# Designing a minibinder against a UPF0236 family protein

The target is a UPF0236 family transposase-like protein from Coriobacteriia, possibly a single domain of it.

Target sequence: MVAAAMRKIAAGVLRRCIERFDAELVGNMPRGWSVHERAVRTLVTLVGGIAFVRTVFRDEFGRRRALADELLGIPPRARVSPGRS

Starting binder: EEEIEEIVEKILEPAEKFIRKIVKLIFKKKFGEEEEEEEEKEEAKELIKEFYKTIQEVYREAIKKNPELAAPATAVVEAVLLLPKMIANALEEQ

This is the structural model for those sequences.
Amino acid sequence: MVAAAMRKIAAGVLRRCIERFDAELVGNMPRGWSVHERAVRTLVTLVGGIAFVRTVFRDEFGRRRALADELLGIPPRARVSPGRS
Amino acid sequence: EEEIEEIVEKILEPAEKFIRKIVKLIFKKKFGEEEEEEEEKEEAKELIKEFYKTIQEVYREAIKKNPELAAPATAVVEAVLLLPKMIANALEEQ
Repeated sequence: MVAAAMRKIAAGVLRRCIERFDAELVGNMPRGWSVHERAVRTLVTLVGGIAFVRTVFRDEFGRRRALADELLGIPPRARVSPGRS
Repeated sequence: EEEIEEIVEKILEPAEKFIRKIVKLIFKKKFGEEEEEEEEKEEAKELIKEFYKTIQEVYREAIKKNPELAAPATAVVEAVLLLPKMIANALEEQ
């Protein structure tokens, strides 16, 4: 049984770890890649909801990739439908 | 409160070292030519195992020093260990 204060601490620790992971990705990104932007992602985890900032890269083909999400197996956000809007 | 921050710092130090090592290995695997994929997978598993052992030792020492902080220390350890678990699951999914 985890108190609310302990979940807040744990969520903060996980957020720091993920952001450190993303920082290492930026420092090791392949030649031809660049940083497109840094964006917030929210995630519901076993230790609670977290919001973390990670990098959206632009790969060598110009495609936008949130590499941290991909490598951590975090599913993409709901698809944006081009329908009626 | 300050005692919890000390535990967090002691756990985050090996986590940063692990992150540095595992990122370099992931880039070698994901963006390098397909050459020794089985060896690189095994290296990743060994890094994760070593990290688990290191965190368990830090946890045990923290609880021995401050038994009253067992609950928050457990929460911190569980949070830190989520990162390697996510990485391991993602590597298996290829």

All structures and binding effects described here are computer predictions rather than measurements.

1. The first variant combines I22W, K30M and V76W. Binder Ile22 grazes target Phe21, Lys30 lies against target Leu71, and Val76 rests on target Val13. Predicted binding is greatly reduced, and the starting design remains the running best. Trp22 leans on Phe21 and Met30 only brushes Leu71, while Trp76 moves to target Met6 and Ala10. The binder shifts and its Ala79 loses contact, suggesting that tryptophan may be too bulky at 76.

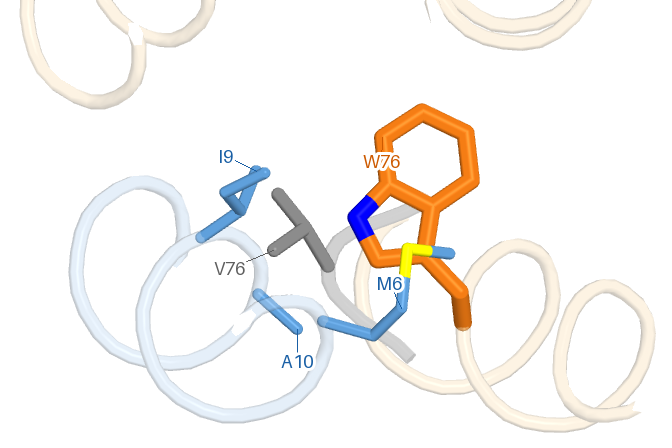
V76W near target Met6, Ile9 and Ala10, with the old binder laid onto the new pose, the old side chain gray, the new one orange and target residues blue. The close-ups each come from a single predicted structure, whose polar contacts are dashed; the discussion ignores those that don't recur across predictions.

2. Next come E16R, I19L and V76L. Binder Glu16 skims target Arg20, Ile19 nestles among target Cys17, Arg20, Phe21 and Glu24, and Val76 meets target Val13. The variant comes out far behind in the prediction. The model cannot place it reliably, so there are no new contacts to read. Repulsion between binder Arg16 and target Arg20 is plausible, as is a poor fit of either leucine.

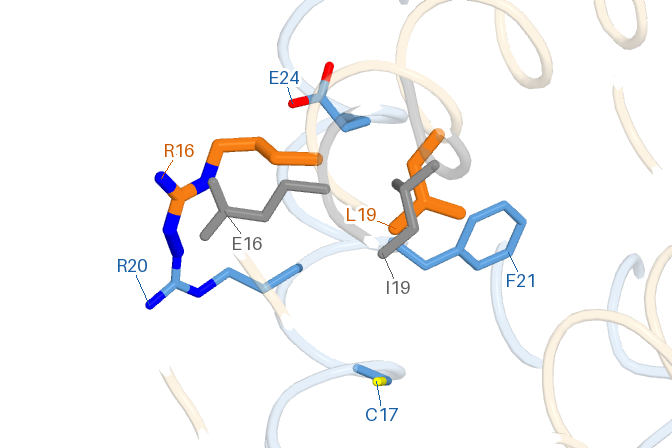
I19L and E16R with target Cys17, Arg20, Phe21 and Glu24.

3. K24R alters a binder lysine at the fringe of target Asn28. The substitution is computed to be strongly unfavorable. Arg24 finds no lasting partner, and across the interface binder Val76 and Ala79 lose their hold on target Val13. The contacts do not explain why so conservative a change reaches so far.

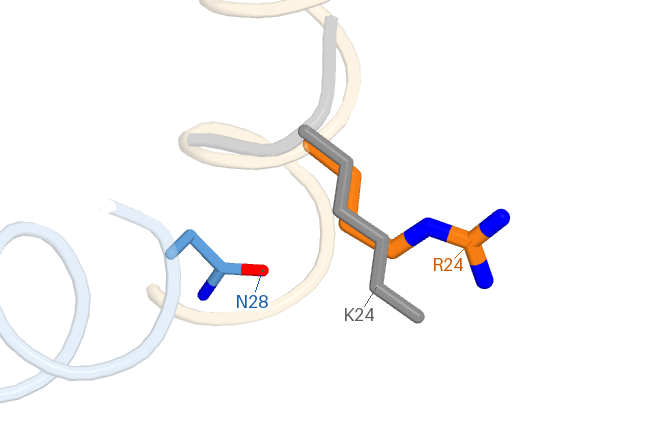
K24R beside target Asn28.

4. E9L, L12V and F27L arrive together. Binder Glu9 forms a salt bridge with target Arg16, Leu12 lightly meets target Val13, Arg16 and Cys17, and Phe27 spans target Leu25, Asn28, Met29, Pro30 and Leu67. Predicted binding is reduced. Val12 settles against its neighbors, but Leu9 touches Arg16 without pairing its charge, and Leu27 keeps only Leu25 and Asn28. The lost salt bridge is one possible cause.

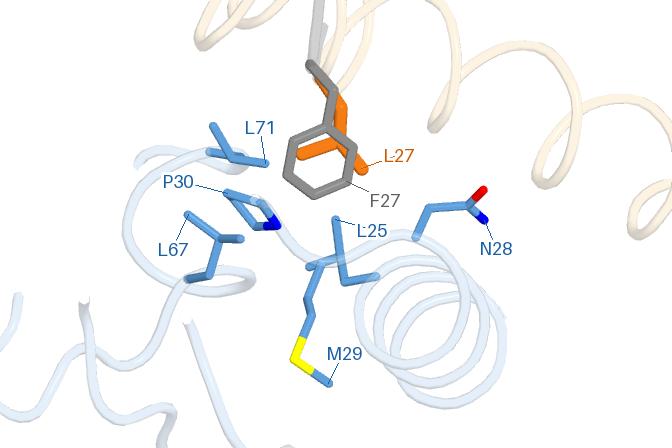
F27L with target Leu25, Asn28, Met29, Pro30, Leu67 and Leu71.

5. A79G and L83F lie one turn apart on the binder's third helix. Ala79 sits against target Ala10 and Val13, and Leu83 against target Leu72. The pair comes out ahead in the prediction and becomes the running best. Gly79 makes little contact, but Phe83 reaches target Cys17, Ile18 and Phe21 as well as Leu72, and binder Glu5 gains a salt bridge to target Arg16. The ring probably fills a hydrophobic hollow, with glycine perhaps letting the helix approach, though neither substitution is tested alone.

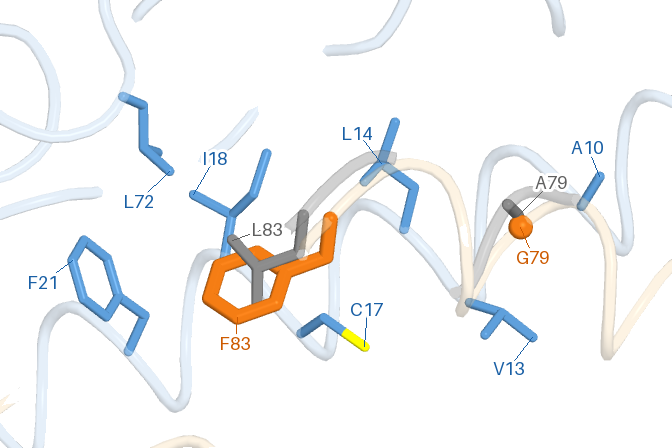
L83F and A79G with target Ala10, Val13, Leu14, Cys17, Ile18, Phe21 and Leu72.

6. L82M replaces a binder leucine touching target Leu14, Leu46 and Val47. Predicted binding is essentially unchanged, so leucine stays. Met82 keeps Leu14 and Leu46 but lets go of Val47. A flexible hydrophobic chain of similar size apparently serves this nonpolar patch about as well.

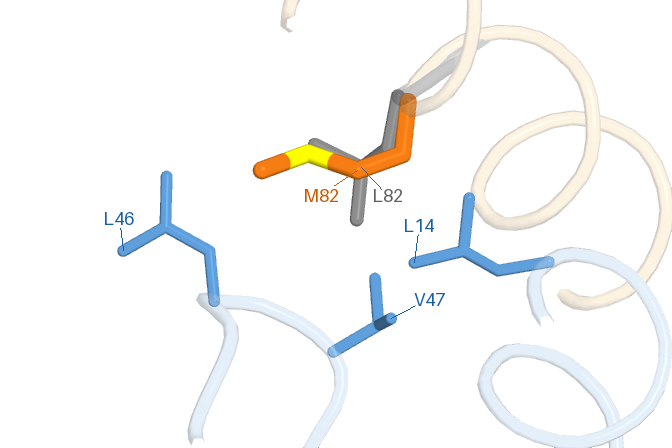
L82M with target Leu14, Leu46 and Val47.

7. I11V shortens a side chain on the binder's first helix that has no persistent target contact. By the model, this variant is more likely to bind, and it becomes the running best. Val11 also stays clear of the target, and binder Val80 loses its contact with target Cys17. The contacts do not account for the gain, which may reflect how the binder's own helices fit together.

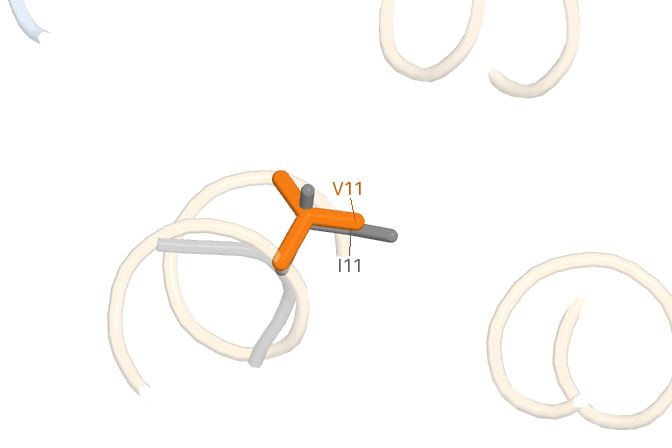
I11V, with no target residue near enough to draw.

8. L82I returns to the binder leucine facing target Leu14, Leu46 and Val47. The variant comes out about level in the prediction and is not kept. Ile82 holds Leu14 and Val47 but misses Leu46, while binder Val80 regains target Cys17. Hydrophobic character seems to matter more here than exact branching.

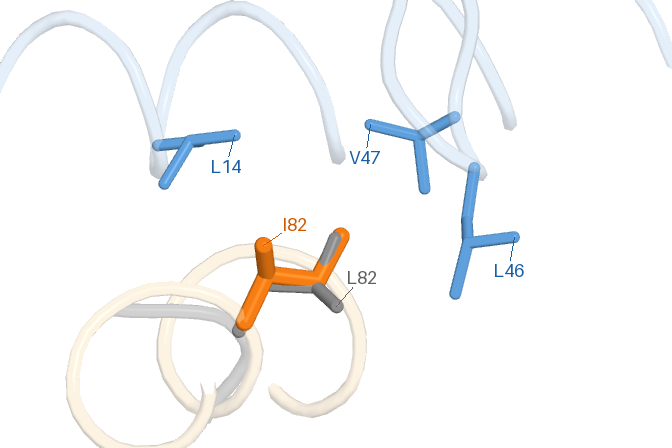
L82I with target Leu14, Leu46 and Val47.

9. R20K changes the binder arginine lying against target Glu24. The substitution is computed to be roughly neutral, and arginine is retained. Lys20 meets the same glutamate, although binder Lys30 slips off target Leu71. Both long, positive side chains presumably suit this acidic neighbor.

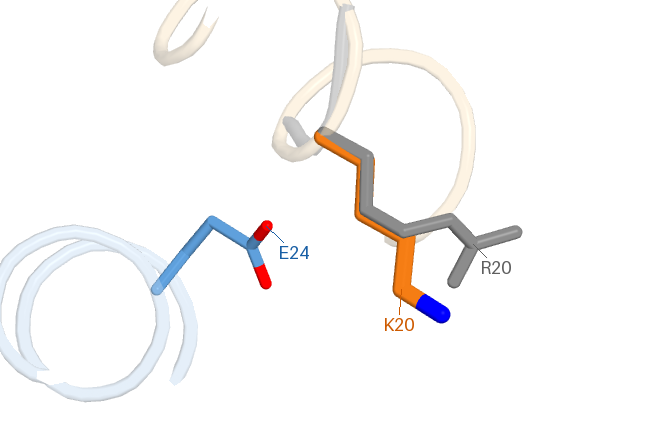
R20K beside target Glu24.

10. This variant carries E5Q, F31K and V76I. Binder Glu5 pairs with target Arg16, Phe31 covers target Pro30 and Trp33, and Val76 touches target Val13. Predicted binding hardly moves, and the running best stands. Gln5 only grazes Arg16, Lys31 leaves the target, and Ile76 keeps Val13. The lost salt bridge and aromatic contact may be dispensable, unless other changes offset them.

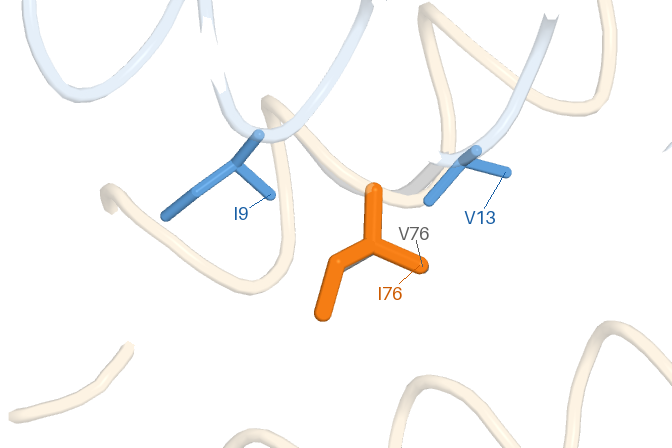
V76I with target Ile9 and Val13.

11. V76I is now paired with L82I. Binder Val76 rests on target Val13, and Leu82 on target Leu14, Leu46 and Val47. By the model, the variant is about as likely to bind as the running best, which stays. Ile76 adds target Ile9, Ile82 drops Leu46, and binder Phe83 loses target Ile18. Position 76 seems to accept isoleucine, which branches near the backbone as valine does.

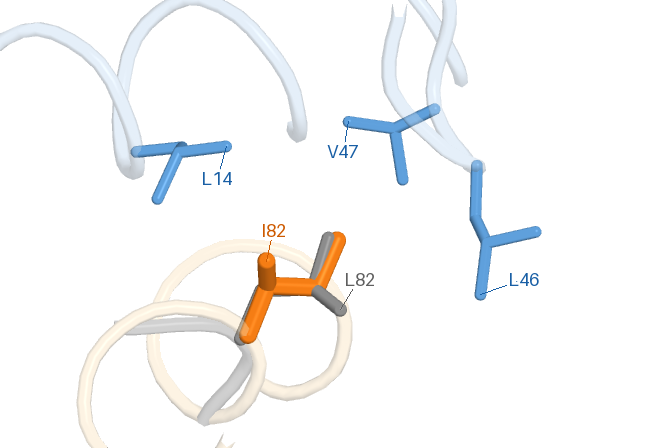
L82I with target Leu14, Leu46 and Val47.

12. V8I lengthens a binder side chain that touches target Val13. Predicted binding is much the same, so valine remains. Ile8 meets the same partner, and its extra carbon apparently finds nothing new to bury.

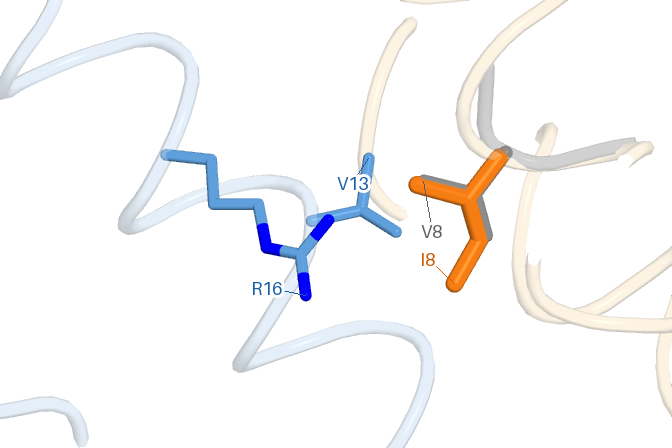
V8I with target Val13 and Arg16.

13. R20L, I26H and M86E are made together. Binder Arg20 lies along target Glu24, Ile26 against target Leu71, and Met86 against target Leu72 and Ile74. The combination is computed to be highly unfavorable. Leu20 makes only glancing contacts and His26 keeps Leu71, while Glu86 trades its hydrophobic partners for a hydrogen bond to target Ser81. Putting a charge beside a nonpolar patch is a likely cost, and removing the positive charge near Glu24 may add to it.

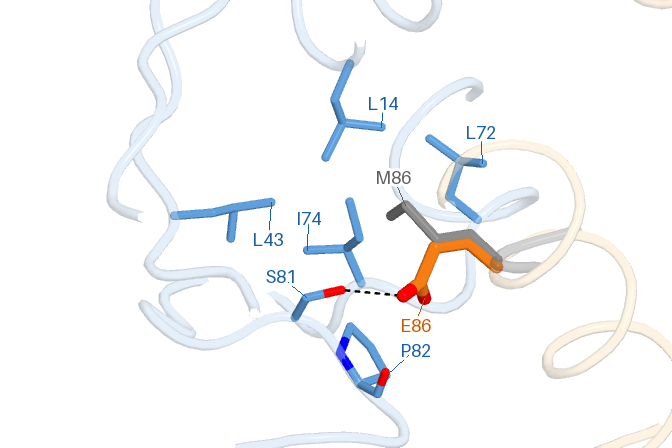
M86E with target Leu14, Leu43, Leu72, Ile74, Ser81 and Pro82.

14. The next substitutions are G32M, V80A and L82I. Binder Gly32 lies in a loop without stable target contact, Val80 touches target Val13, and Leu82 meets target Leu14, Leu46 and Val47. The variant falls behind in the prediction. Met32 gains no partner, Ala80 scarcely reaches Val13, and Ile82 again misses Leu46. Since L82I alone is neutral, the likelier causes are thinner packing at 80 or the loss of a flexible loop glycine.

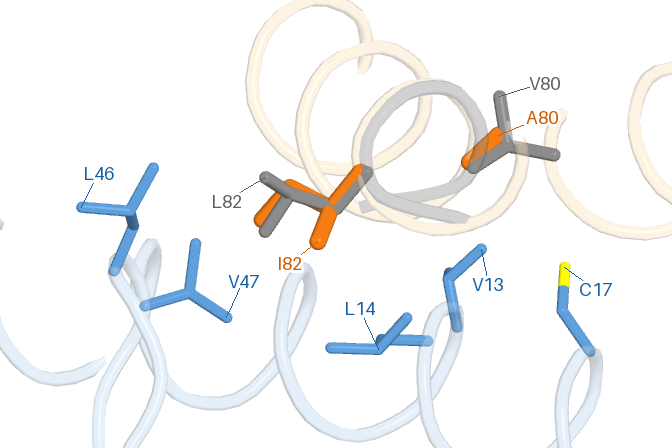
L82I and V80A with target Val13, Leu14, Cys17, Leu46 and Val47.

15. V8I is combined with F27L. Binder Val8 touches target Val13, and Phe27 reaches target Leu25, Asn28, Pro30 and Leu67. Predicted binding is about unchanged, and neither substitution is kept. Ile8 stays on Val13, Leu27 retains Leu25 and Asn28, and binder Phe31 picks up Leu67. The ring at 27 appears dispensable, which suggests looking to E9L or L12V for the setback in variant 4, although the background differs.

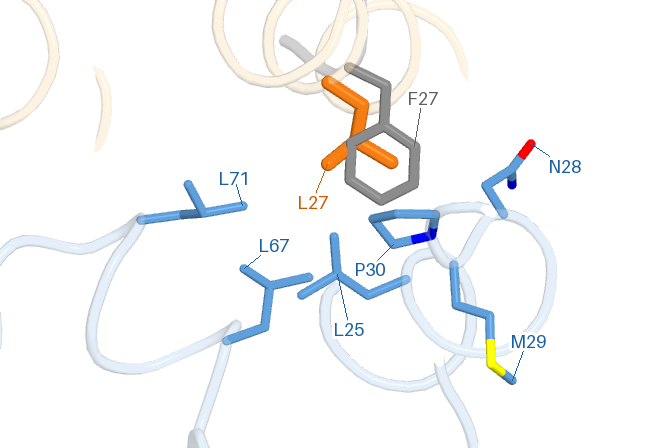
F27L with target Leu25, Asn28, Met29, Pro30, Leu67 and Leu71.

16. Here F27L accompanies E1S and I26R. Binder Glu1 has no regular target partner, Ile26 rests on target Leu71, and Phe27 spans target Leu25, Asn28, Pro30 and Leu67. Predicted binding is improved, making this the running best. Ser1 stays free, Leu27 keeps Leu25 and Asn28, and binder Ile22 settles onto target Phe21. Arg26 lies along Leu71 and also hydrogen-bonds to its backbone. Arginine's long stem and polar tip suit that dual role and may explain the gain, though I26R is not tested alone.

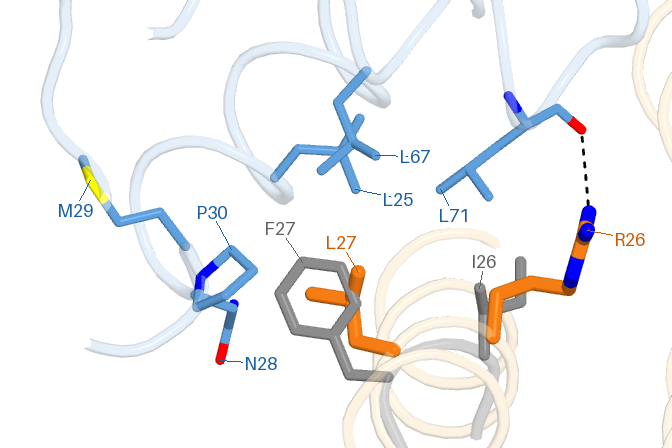
F27L and I26R with target Leu25, Asn28, Met29, Pro30, Leu67 and Leu71.

17. A75G and V76E change adjacent binder residues. Ala75 touches target Met6 and Ile9, and Val76 touches target Val13. By the model, the variant is less likely to bind and is set aside. Gly75 loses contact, Glu76 meets Met6 in place of Val13, and binder Pro72 leaves Met6. Removing a methyl group and adding a charge probably both suit this hydrophobic stretch poorly.

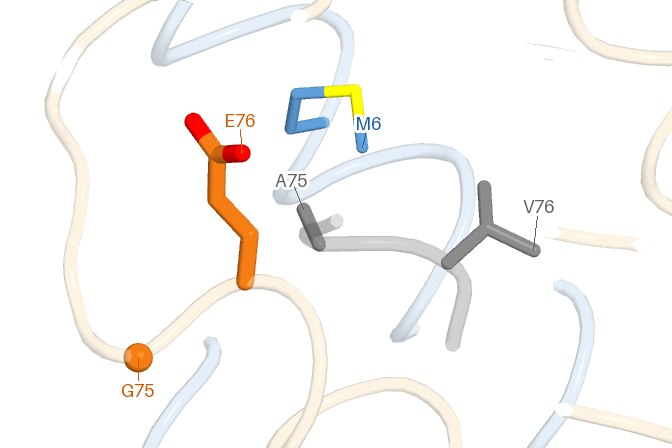
A75G and V76E near target Met6, with the old binder laid onto the new pose.

The best design overall is variant 16, which carries E1S, I11V, I26R, F27L, A79G and L83F. It comes out far ahead of the start in the prediction, with a confidently modelled interface.

Final binder: SEEIEEIVEKVLEPAEKFIRKIVKLRLKKKFGEEEEEEEEKEEAKELIKEFYKTIQEVYREAIKKNPELAAPATAVVEGVLLFPKMIANALEEQ

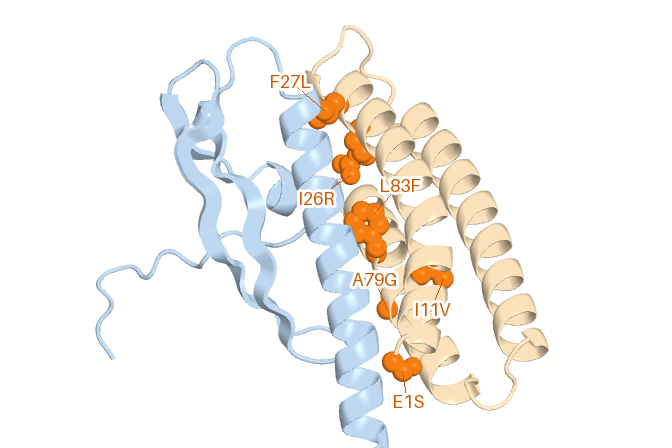
The final complex, with the target pale blue, the binder pale orange and side chains that differ from the start as orange spheres.

The predictions favor a hydrophobic center built from the binder's first and third helices. Ile19, Val23, Phe83 and Ile87 surround target Phe21, and Met86 covers target Ile18, Leu72 and Ile74. Phenylalanine at 83 is favored together with glycine at 79. Position 82 accepts leucine, isoleucine or methionine against target Leu14. Toward target Met6, Ile9 and Val13, compact nonpolar residues fit: alanine at 75, valine at 80, and valine or isoleucine at 8 and 76. Away from the interface, valine is preferred to isoleucine at 11.

Around the rim, the favored design sets binder Glu5 and Glu9 against target Arg16, and binder Glu16 against target Arg20, though Glu5 may be expendable. Binder position 20 takes arginine or lysine near target Glu24, Arg26 reaches the backbone of target Leu71, and leucine suffices at 27.

The clearest substitution to avoid is K24R, which is computed to be unfavorable on its own. The other warnings come from combined changes and are less certain: tryptophan, leucine or glutamate at 76, glutamate at 86, smaller residues at 75 or 80, and loss of the acidic side chains at 9 or 16.